# Designing a nanobody against a lipoate–protein ligase

How does a binder grip a surface where a large aromatic ring sits among acidic side chains? The ring offers a greasy surface to cover, while the acids are costly to strip of water. That is the problem at this site on a lipoate–protein ligase from the TACK group of archaea. Every structure here is a computer model, and every outcome a prediction rather than a measurement.

The target, possibly one domain of the enzyme: MKVIRSKAGKTLEIRLELDGNLIKEVEISGDFMVFPSDAIEELERKLKGRALGEHEGVVREVLRKAELVGITEDDIIDAIWDVAGS

The starting nanobody: QVQLVESGGGSVQAGGSLRLSCAASGSINSIYTTGWYRQAPGKQRELVAAIYNPVGPFYADFVKGRFTISRDNAKNTVYLQMNSLKPEDTAVYYCKALASPSDSASAYGRYWGQGTQVTVSS

Folding the sequences together gives this model.
């Protein structure tokens, strides 16, 4: 798990389990806000089974219909890359 | 204050090769990932390849083994070797890095290069 601080001072926490290049599990949390409130759960569900790299498109697709406060789509995308490269 | 500078773009005939370079400079503690993206006219920017540890590298499906991403850590430079180029590879290629700057309290920053044009003629 990694904790990442956004430019707005909000935290973004990522727990990532990989099976090779595939995302086995991902948990995305922090003190940011999202509307609708289940958008992050939907994102976590849709990321399972995807290859790293594919997560960029998945994040943008799922969160296009959502509003994030405190973090951005890029923050989530980049945090997944960061955790995977640790 | 991290800067990325791309080079190596140009014009080639279909089937040809080019090697792109992305040199990182400035106040750098670490670089977590470096990726190459491309944008053709009228299209959205798309990920081509990324290098990260311990799992990487990643290649987009359209690469189909034609491109190879590599890193020279001593020079803070990432390369994209592009072989068997096709006209559909014509685009501006951008380098992106996630890096921890040494002159900032931020955990990491997101940095983009200016882009380098690749043109592949039929």
């Amino acid at each position: 798990m990694k904790v990442i601080r956004s430019k707005a001072g909000k935290t973004l926490e990522i727990r990532l389990e990989l099976d090779g290049n595939l995302i086995k599990e991902v948990e995305i949390s922090g003190d940011f806000m999202v509307f609708p409130s289940d958008a992050i759960e939907e994102l976590e569900r849709k990321l399972k089974g995807r290859a790293l790299g594919e997560h960029e498109g998945v994040v943008r697709e799922v969160l296009r219909k959502a509003e994030l406060v405190g973090i951005t789509e890029d923050d989530i995308i980049d945090a997944i890359w960061d955790v995977a490269g640790s | 204050q991290v800067q990325l500078v791309e080079s190596g773009g140009g014009s080639v005939q279909a089937g040809g090769s080019l090697r792109l370079s992305c040199a990182a400079s400035g106040s750098i503690n670490s670089i977590y990932t470096t990726g190459w993206y491309r944008q053709a006219p009228g299209k959205q920017r798309e990920l081509v390849a990324a290098i990260y540890n311990p799992v990487g590298p990643f290649y987009a499906d359209f690469v189909k083994g034609r491109f190879t991403i590599s890193r020279d850590n001593a020079k803070n430079t990432v390369y994209l070797q592009m072989n068997s180029l096709k006209p559909e590879d014509t685009a501006v290629y951008y380098c992106k890095a996630l890096a921890s700057p040494s002159d900032s309290a931020s955990a990491y920053g997101r940095y983009w290069g200016q882009g380098t044009q690749v043109t592949v003629s039929s």

We number sequentially along each chain, without an antibody scheme. At the start, binder Thr33, Leu47, Ala50 and Tyr52 surround target Trp81. The binder's framework Tyr37 hydrogen-bonds to target Glu56, and its CDR3 loop meets target Asp78. This design is our current lead, and all edits are to the binder.

1. We begin with lysine 96 to glycine and leucine 98 to methionine, in CDR3. The lysine forms a salt bridge with target Asp78, and the leucine rests against that same residue. Introduced into this binder, the pair is a predicted setback. The model cannot place the variant reliably. Losing the salt bridge may matter, but the two edits cannot be separated.

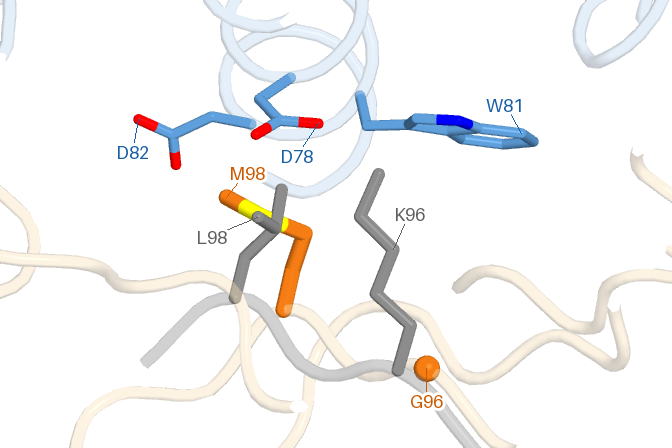
Lysine 96 to glycine and leucine 98 to methionine, with old side chains gray, new ones orange, and target Asp78, Trp81 and Asp82 blue. Only one of the repeated predictions is pictured each time, with dashes for its possible hydrogen bonds; only those that persist from model to model count as bonds in the text.

2. Next is glycine 56 to isoleucine, at a CDR2 position with no steady target contact. Predicted binding improves, and this becomes the current lead. The isoleucine only grazes target Asn21, but binder Tyr32 and Asn53 now reach target Gly85, so the benefit may come from how the loops settle.

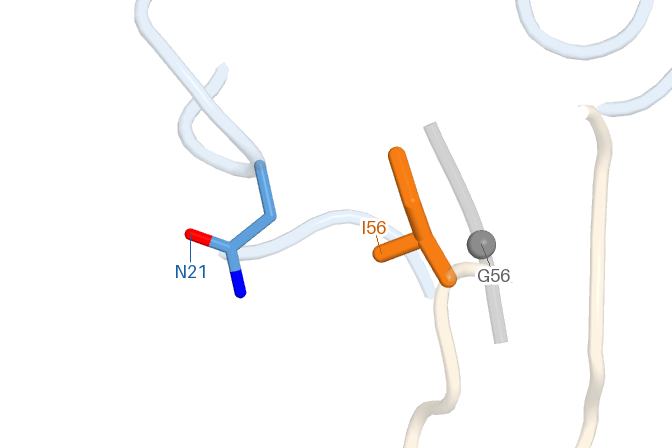
Glycine 56 to isoleucine, with target Asn21.

3. Now take tyrosine 52 to aspartate with arginine 110 to phenylalanine. The CDR2 tyrosine lies against target Leu52, Trp81 and Ala84, and the CDR3 arginine pairs with target Asp75 and Asp78. Should these edits be adopted, we expect a far weaker hold on the target. No dependable complex emerges. An acid probably suits that hydrophobic patch poorly, though either edit could contribute.

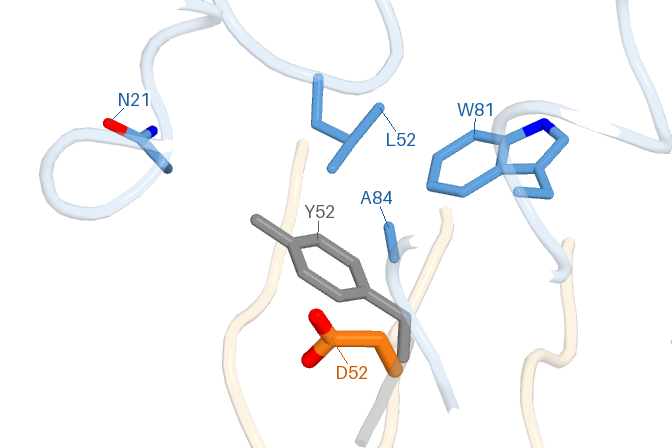
Tyrosine 52 to aspartate, overlaid on the earlier pose, with target Asn21, Leu52, Trp81 and Ala84.

4. This variant combines asparagine 53 to histidine with arginine 110 to lysine. The CDR2 asparagine hydrogen-bonds to the backbone of target Gly85, while the arginine bridges the target aspartates. Assessed against the target, it shows a large predicted loss in affinity. Its placement is uncertain, so we learn only that retaining the positive charge is not enough here.

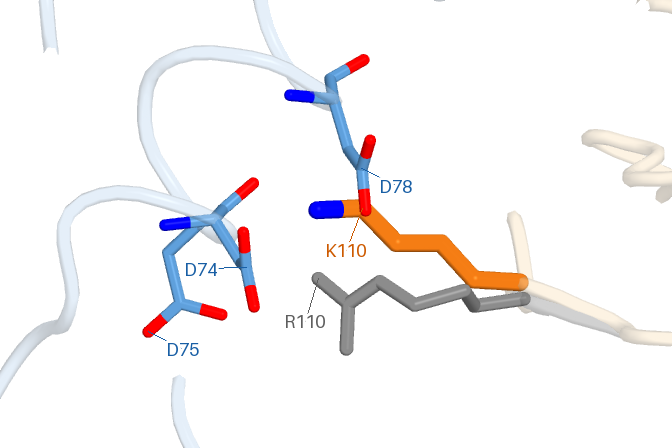
Arginine 110 to lysine, overlaid on the earlier pose, with target Asp74, Asp75 and Asp78.

5. Consider phenylalanine 58 to tyrosine, where the CDR2 ring covers target Leu52, Gly53 and Glu54. Computationally, the variant binds comparably to the current lead, which stays. Tyrosine covers the same residues, and its hydroxyl appears to add little.

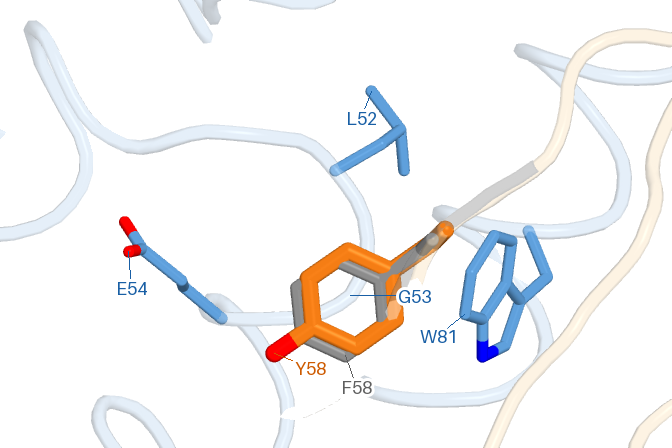
Phenylalanine 58 to tyrosine, with target Leu52, Gly53, Glu54 and Trp81.

6. Asparagine 53 to aspartate alters the side chain that bonds to target Gly85. Introduced alone, it is a large predicted setback, with no trustworthy pose. Aspartate has a similar shape but lacks the amide's hydrogen-bond donor, and its charge may be unwelcome near this acidic helix.

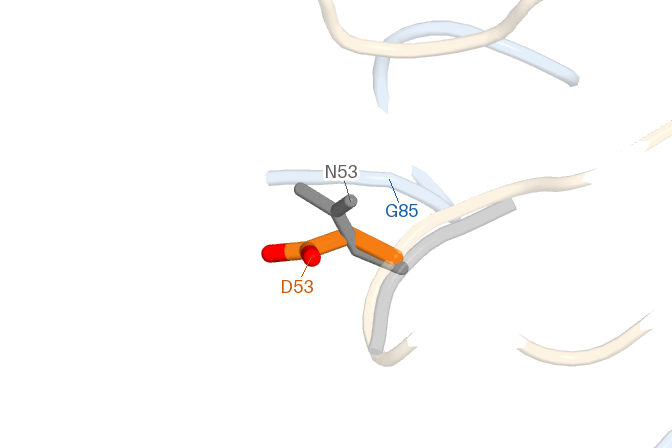
Asparagine 53 to aspartate, with target Gly85.

7. In CDR1 we try tyrosine 32 to phenylalanine, where the tyrosine touches target Gly85 and Ser86. Modelled binding holds, and the current lead is unchanged. The new ring just brushes target Asp82 and Gly85, suggesting that the hydroxyl matters little at this stage.

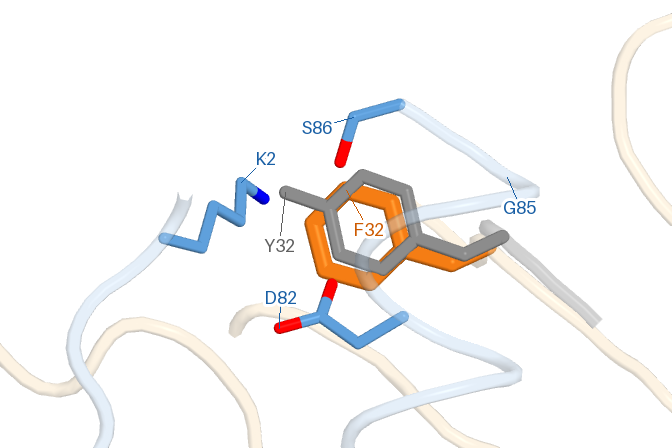
Tyrosine 32 to phenylalanine, with target Lys2, Asp82, Gly85 and Ser86.

8. Arginine 110 to tryptophan replaces the partner of target Asp75 and Asp78. With this edit, the target is expected to be held more tightly, and we carry it forward. The tryptophan lies against target Asp78 and Trp81. Binder Tyr108 gains a hydrogen bond to target Asp82, while binder Tyr32 and Asn53 release target Gly85. Aromatic packing plausibly repays more than the salt bridges, which must compete with water.

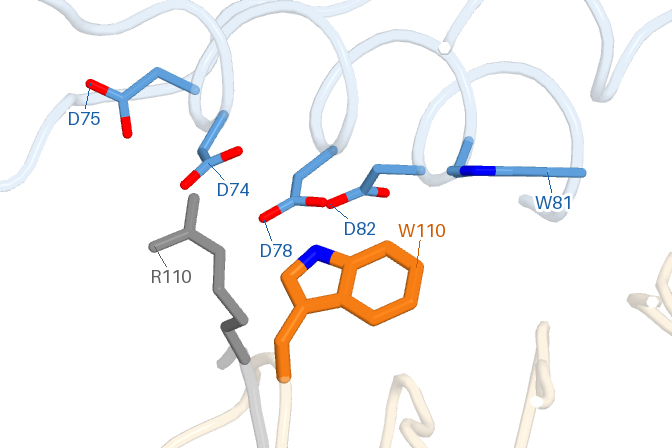
Arginine 110 to tryptophan, with target Asp75, Asp78, Trp81 and Asp82.

9. Nearby in CDR3 comes tyrosine 108 to tryptophan, at the residue bonded to target Asp82. The computed result is a large loss in affinity. The model finds no convincing arrangement, and perhaps the larger ring does not fit.

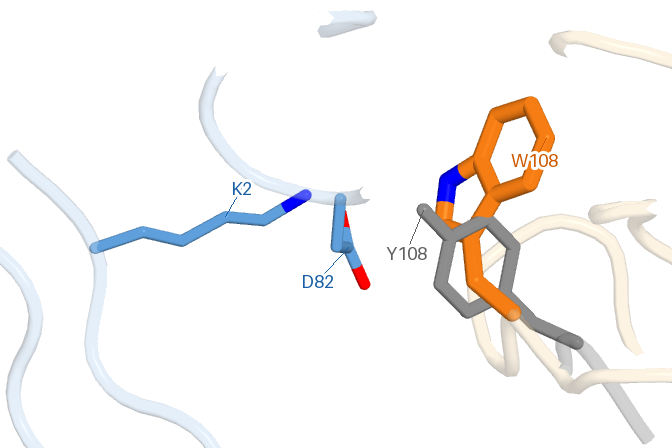
Tyrosine 108 to tryptophan, overlaid on the earlier pose, with target Lys2 and Asp82.

10. Here threonine 33 to valine accompanies valine 55 to aspartate. The CDR1 threonine touches target Trp81, while the CDR2 valine now has no steady partner. Computationally, this variant binds more favorably than the current lead and replaces it. Binder Val33 still meets target Trp81, Asp55 finds no partner, and binder Phe58 leaves target Leu52. A methyl may suit the tryptophan better than a hydroxyl does, but neither edit is tested alone.

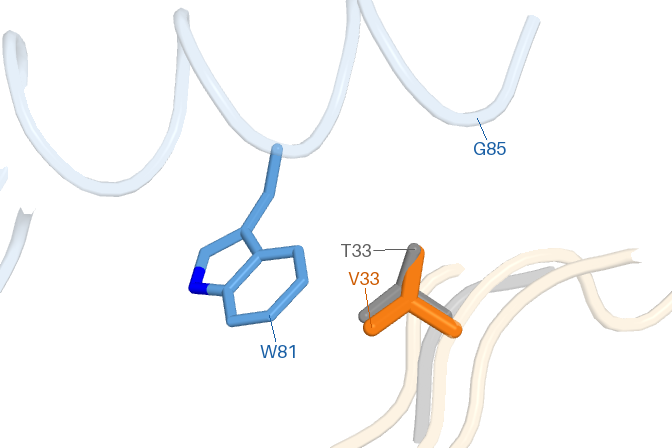
Threonine 33 to valine, with target Trp81 and Gly85.

11. Serine 102 to arginine changes a CDR3 residue with no lasting target contact. Introduced into this binder, it is predicted to be neutral and is not kept. The arginine also stays unengaged, apparently making no use of the target's acids.

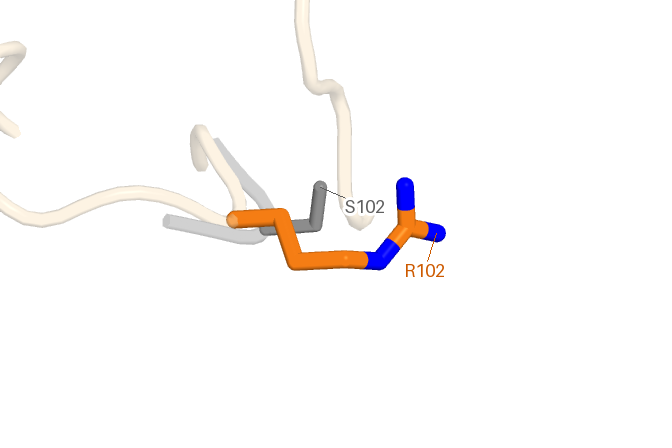
Serine 102 to arginine, with no target residue close enough to draw.

12. Next come tyrosine 108 to phenylalanine and glycine 109 to glutamate. The tyrosine hydrogen-bonds to target Lys2 and Asp82, and the glycine has no regular partner. Predicted binding improves, giving a new current lead. Binder Phe108 only skims target Gly85, and Glu109 makes no steady contact. Elsewhere, binder Tyr32 gains target Trp81 and Ala84, binder Tyr52 hydrogen-bonds to target Asn21, and binder Leu47 leaves target Gly53. The pair may act indirectly, by letting the other loops seat better.

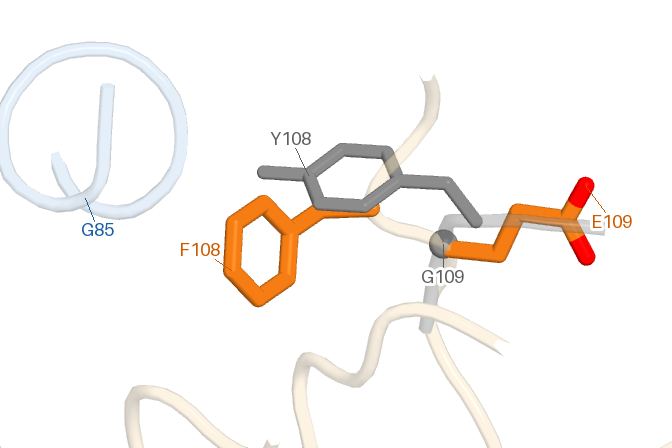
Tyrosine 108 to phenylalanine and glycine 109 to glutamate, with target Gly85 and the old binder overlaid on the new pose.

13. Phenylalanine 58 to leucine replaces the ring over target Gly53 and Glu54. Should it be adopted, the predicted hold is far weaker. Leucine reaches only Gly53, and binder Tyr52 loses target Asn21. A broad, flat side chain seems to fit this stretch better than a branched one.

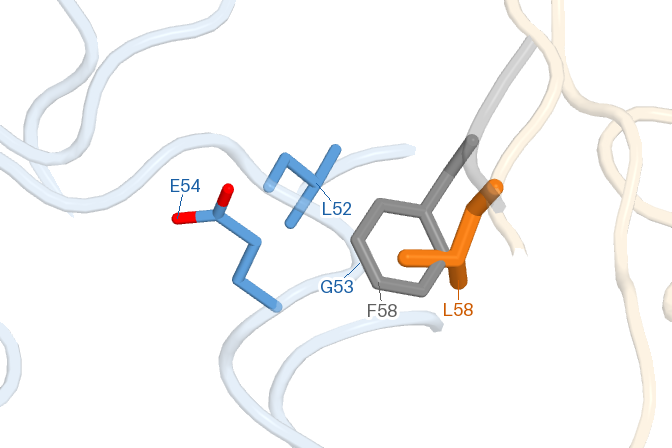
Phenylalanine 58 to leucine, with target Leu52, Gly53 and Glu54.

14. We now combine phenylalanine 58 to tyrosine with serine 102 to arginine. The ring touches target Gly53 and Glu54, and the serine has no steady partner. The variant shows a large predicted loss in affinity, although each edit is neutral in an earlier design. Binder Tyr58 adds target Ala51 and binder Leu47 regains target Gly53, but binder Tyr52 loses its hydrogen bond to target Asn21. Tolerance for an edit apparently depends on the surrounding sequence.

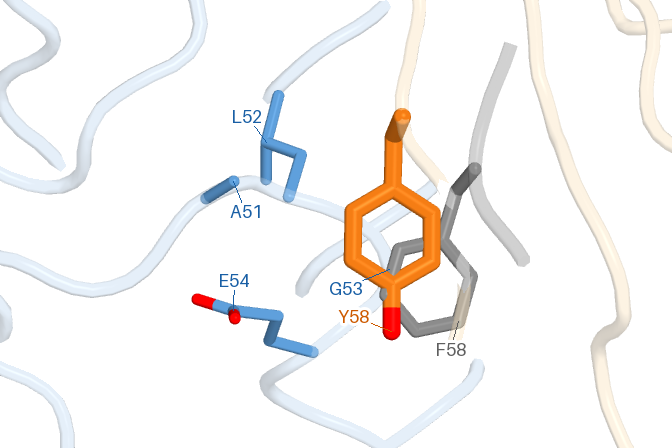
Phenylalanine 58 to tyrosine, with target Ala51, Leu52, Gly53 and Glu54.

15. This variant pairs tyrosine 32 to lysine with phenylalanine 58 to tyrosine. The old tyrosine contacts target Trp81, Ala84 and Gly85, and the phenylalanine covers target Gly53 and Glu54. Computationally, it binds less favorably than the current lead. The lysine forms a salt bridge with target Asp82 and hydrogen-bonds to that residue's backbone and to Ser86, but sits near the positive target Lys2. Binder Tyr58 keeps the ring's contacts, while binder Tyr52 loses its hydrogen bonds. The new polar contacts seem not to repay what is lost.

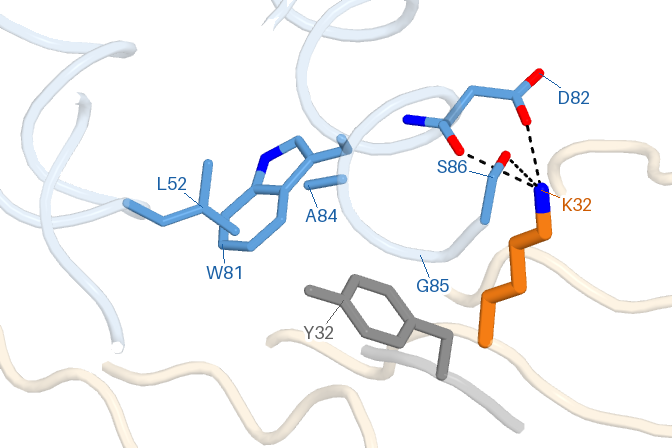
Tyrosine 32 to lysine, with target Trp81, Asp82, Ala84, Gly85 and Ser86.

16. Threonine 34 to alanine edits a CDR1 residue without a steady target contact. Introduced here, it is a large predicted setback. Alanine makes no contact either, yet binder Tyr32 loses target Trp81 and Ala84, and binder Tyr52 loses its bond to target Asn21. The threonine may support the loops from within.

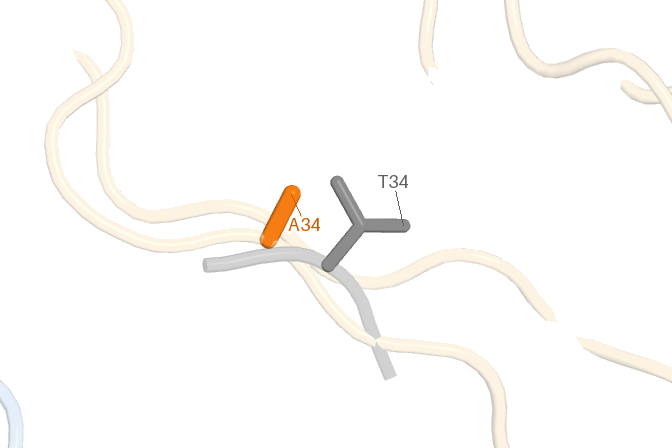
Threonine 34 to alanine, with no target residue close enough to draw.

17. Take tyrosine 52 to valine with phenylalanine 58 to tyrosine. The old tyrosine touches target Trp81 and hydrogen-bonds to target Asn21 and the Leu52 backbone, while the phenylalanine covers target Gly53 and Glu54. Predicted binding worsens sharply, and no reliable complex results. Valine's side chain cannot make those bonds, though the other edit may share the blame.

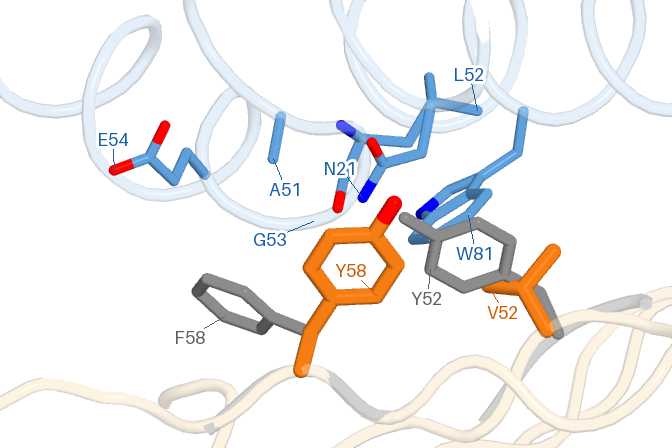
Tyrosine 52 to valine and phenylalanine 58 to tyrosine, overlaid on the earlier pose, with target Asn21, Leu52, Gly53, Glu54 and Trp81.

18. Tyrosine 32 to glutamine with tyrosine 52 to valine changes both tyrosines that touch target Trp81. Should these be adopted, we expect the target to be held far more weakly. The binder shifts, with the glutamine touching only target Gly85 and the valine meeting target Trp81 and Ala84. Losing the rings and the hydrogen bonds of binder Tyr52 probably outweighs the contacts gained elsewhere.

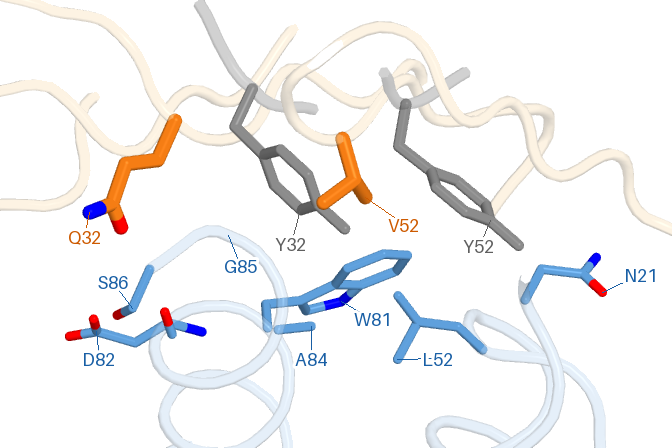
Tyrosine 32 to glutamine and tyrosine 52 to valine, with target Asn21, Leu52, Trp81, Ala84 and Gly85.

The best design overall is variant 12, carrying Val33, Asp55, Ile56, Phe108, Glu109 and Trp110. It is predicted to bind far better than the start, with a confidently modelled interface.

Its sequence: QVQLVESGGGSVQAGGSLRLSCAASGSINSIYVTGWYRQAPGKQRELVAAIYNPDIPFYADFVKGRFTISRDNAKNTVYLQMNSLKPEDTAVYYCKALASPSDSASAFEWYWGQGTQVTVSS

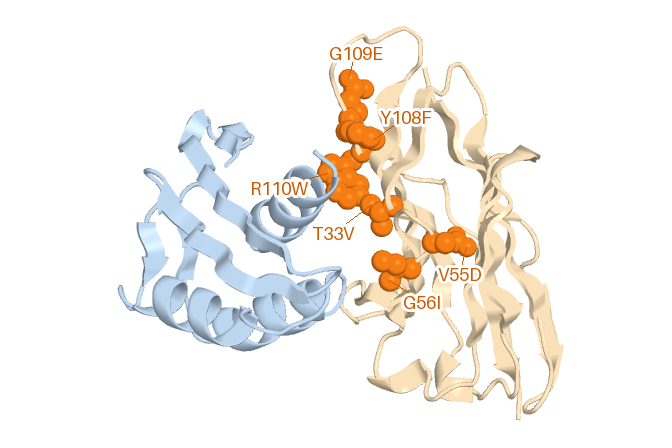
The whole final complex, with the target pale blue, the binder pale orange, and side chains that differ from the start as orange spheres.

So what does this target want? The predictions favor surrounding target Trp81 with aromatic or nonpolar side chains, here binder Tyr32, Val33, Tyr52 and Trp110, and laying binder Phe58 over target Gly53 and Glu54. The favored design also keeps well-placed polar contacts: binder Tyr52 to target Asn21 and the Leu52 backbone, binder Tyr37 to target Glu56, and binder Lys96 to target Asp78.

In the binder, the predictions argue against an acid at 53, leucine at 58, tryptophan at 108, and trimming Thr34 to alanine. Every variant that replaces Tyr52 fares far worse, though always alongside another edit, and tyrosine at 58 is at best neutral. Acidic as this site is, no variant that adds a positive charge improves predicted binding.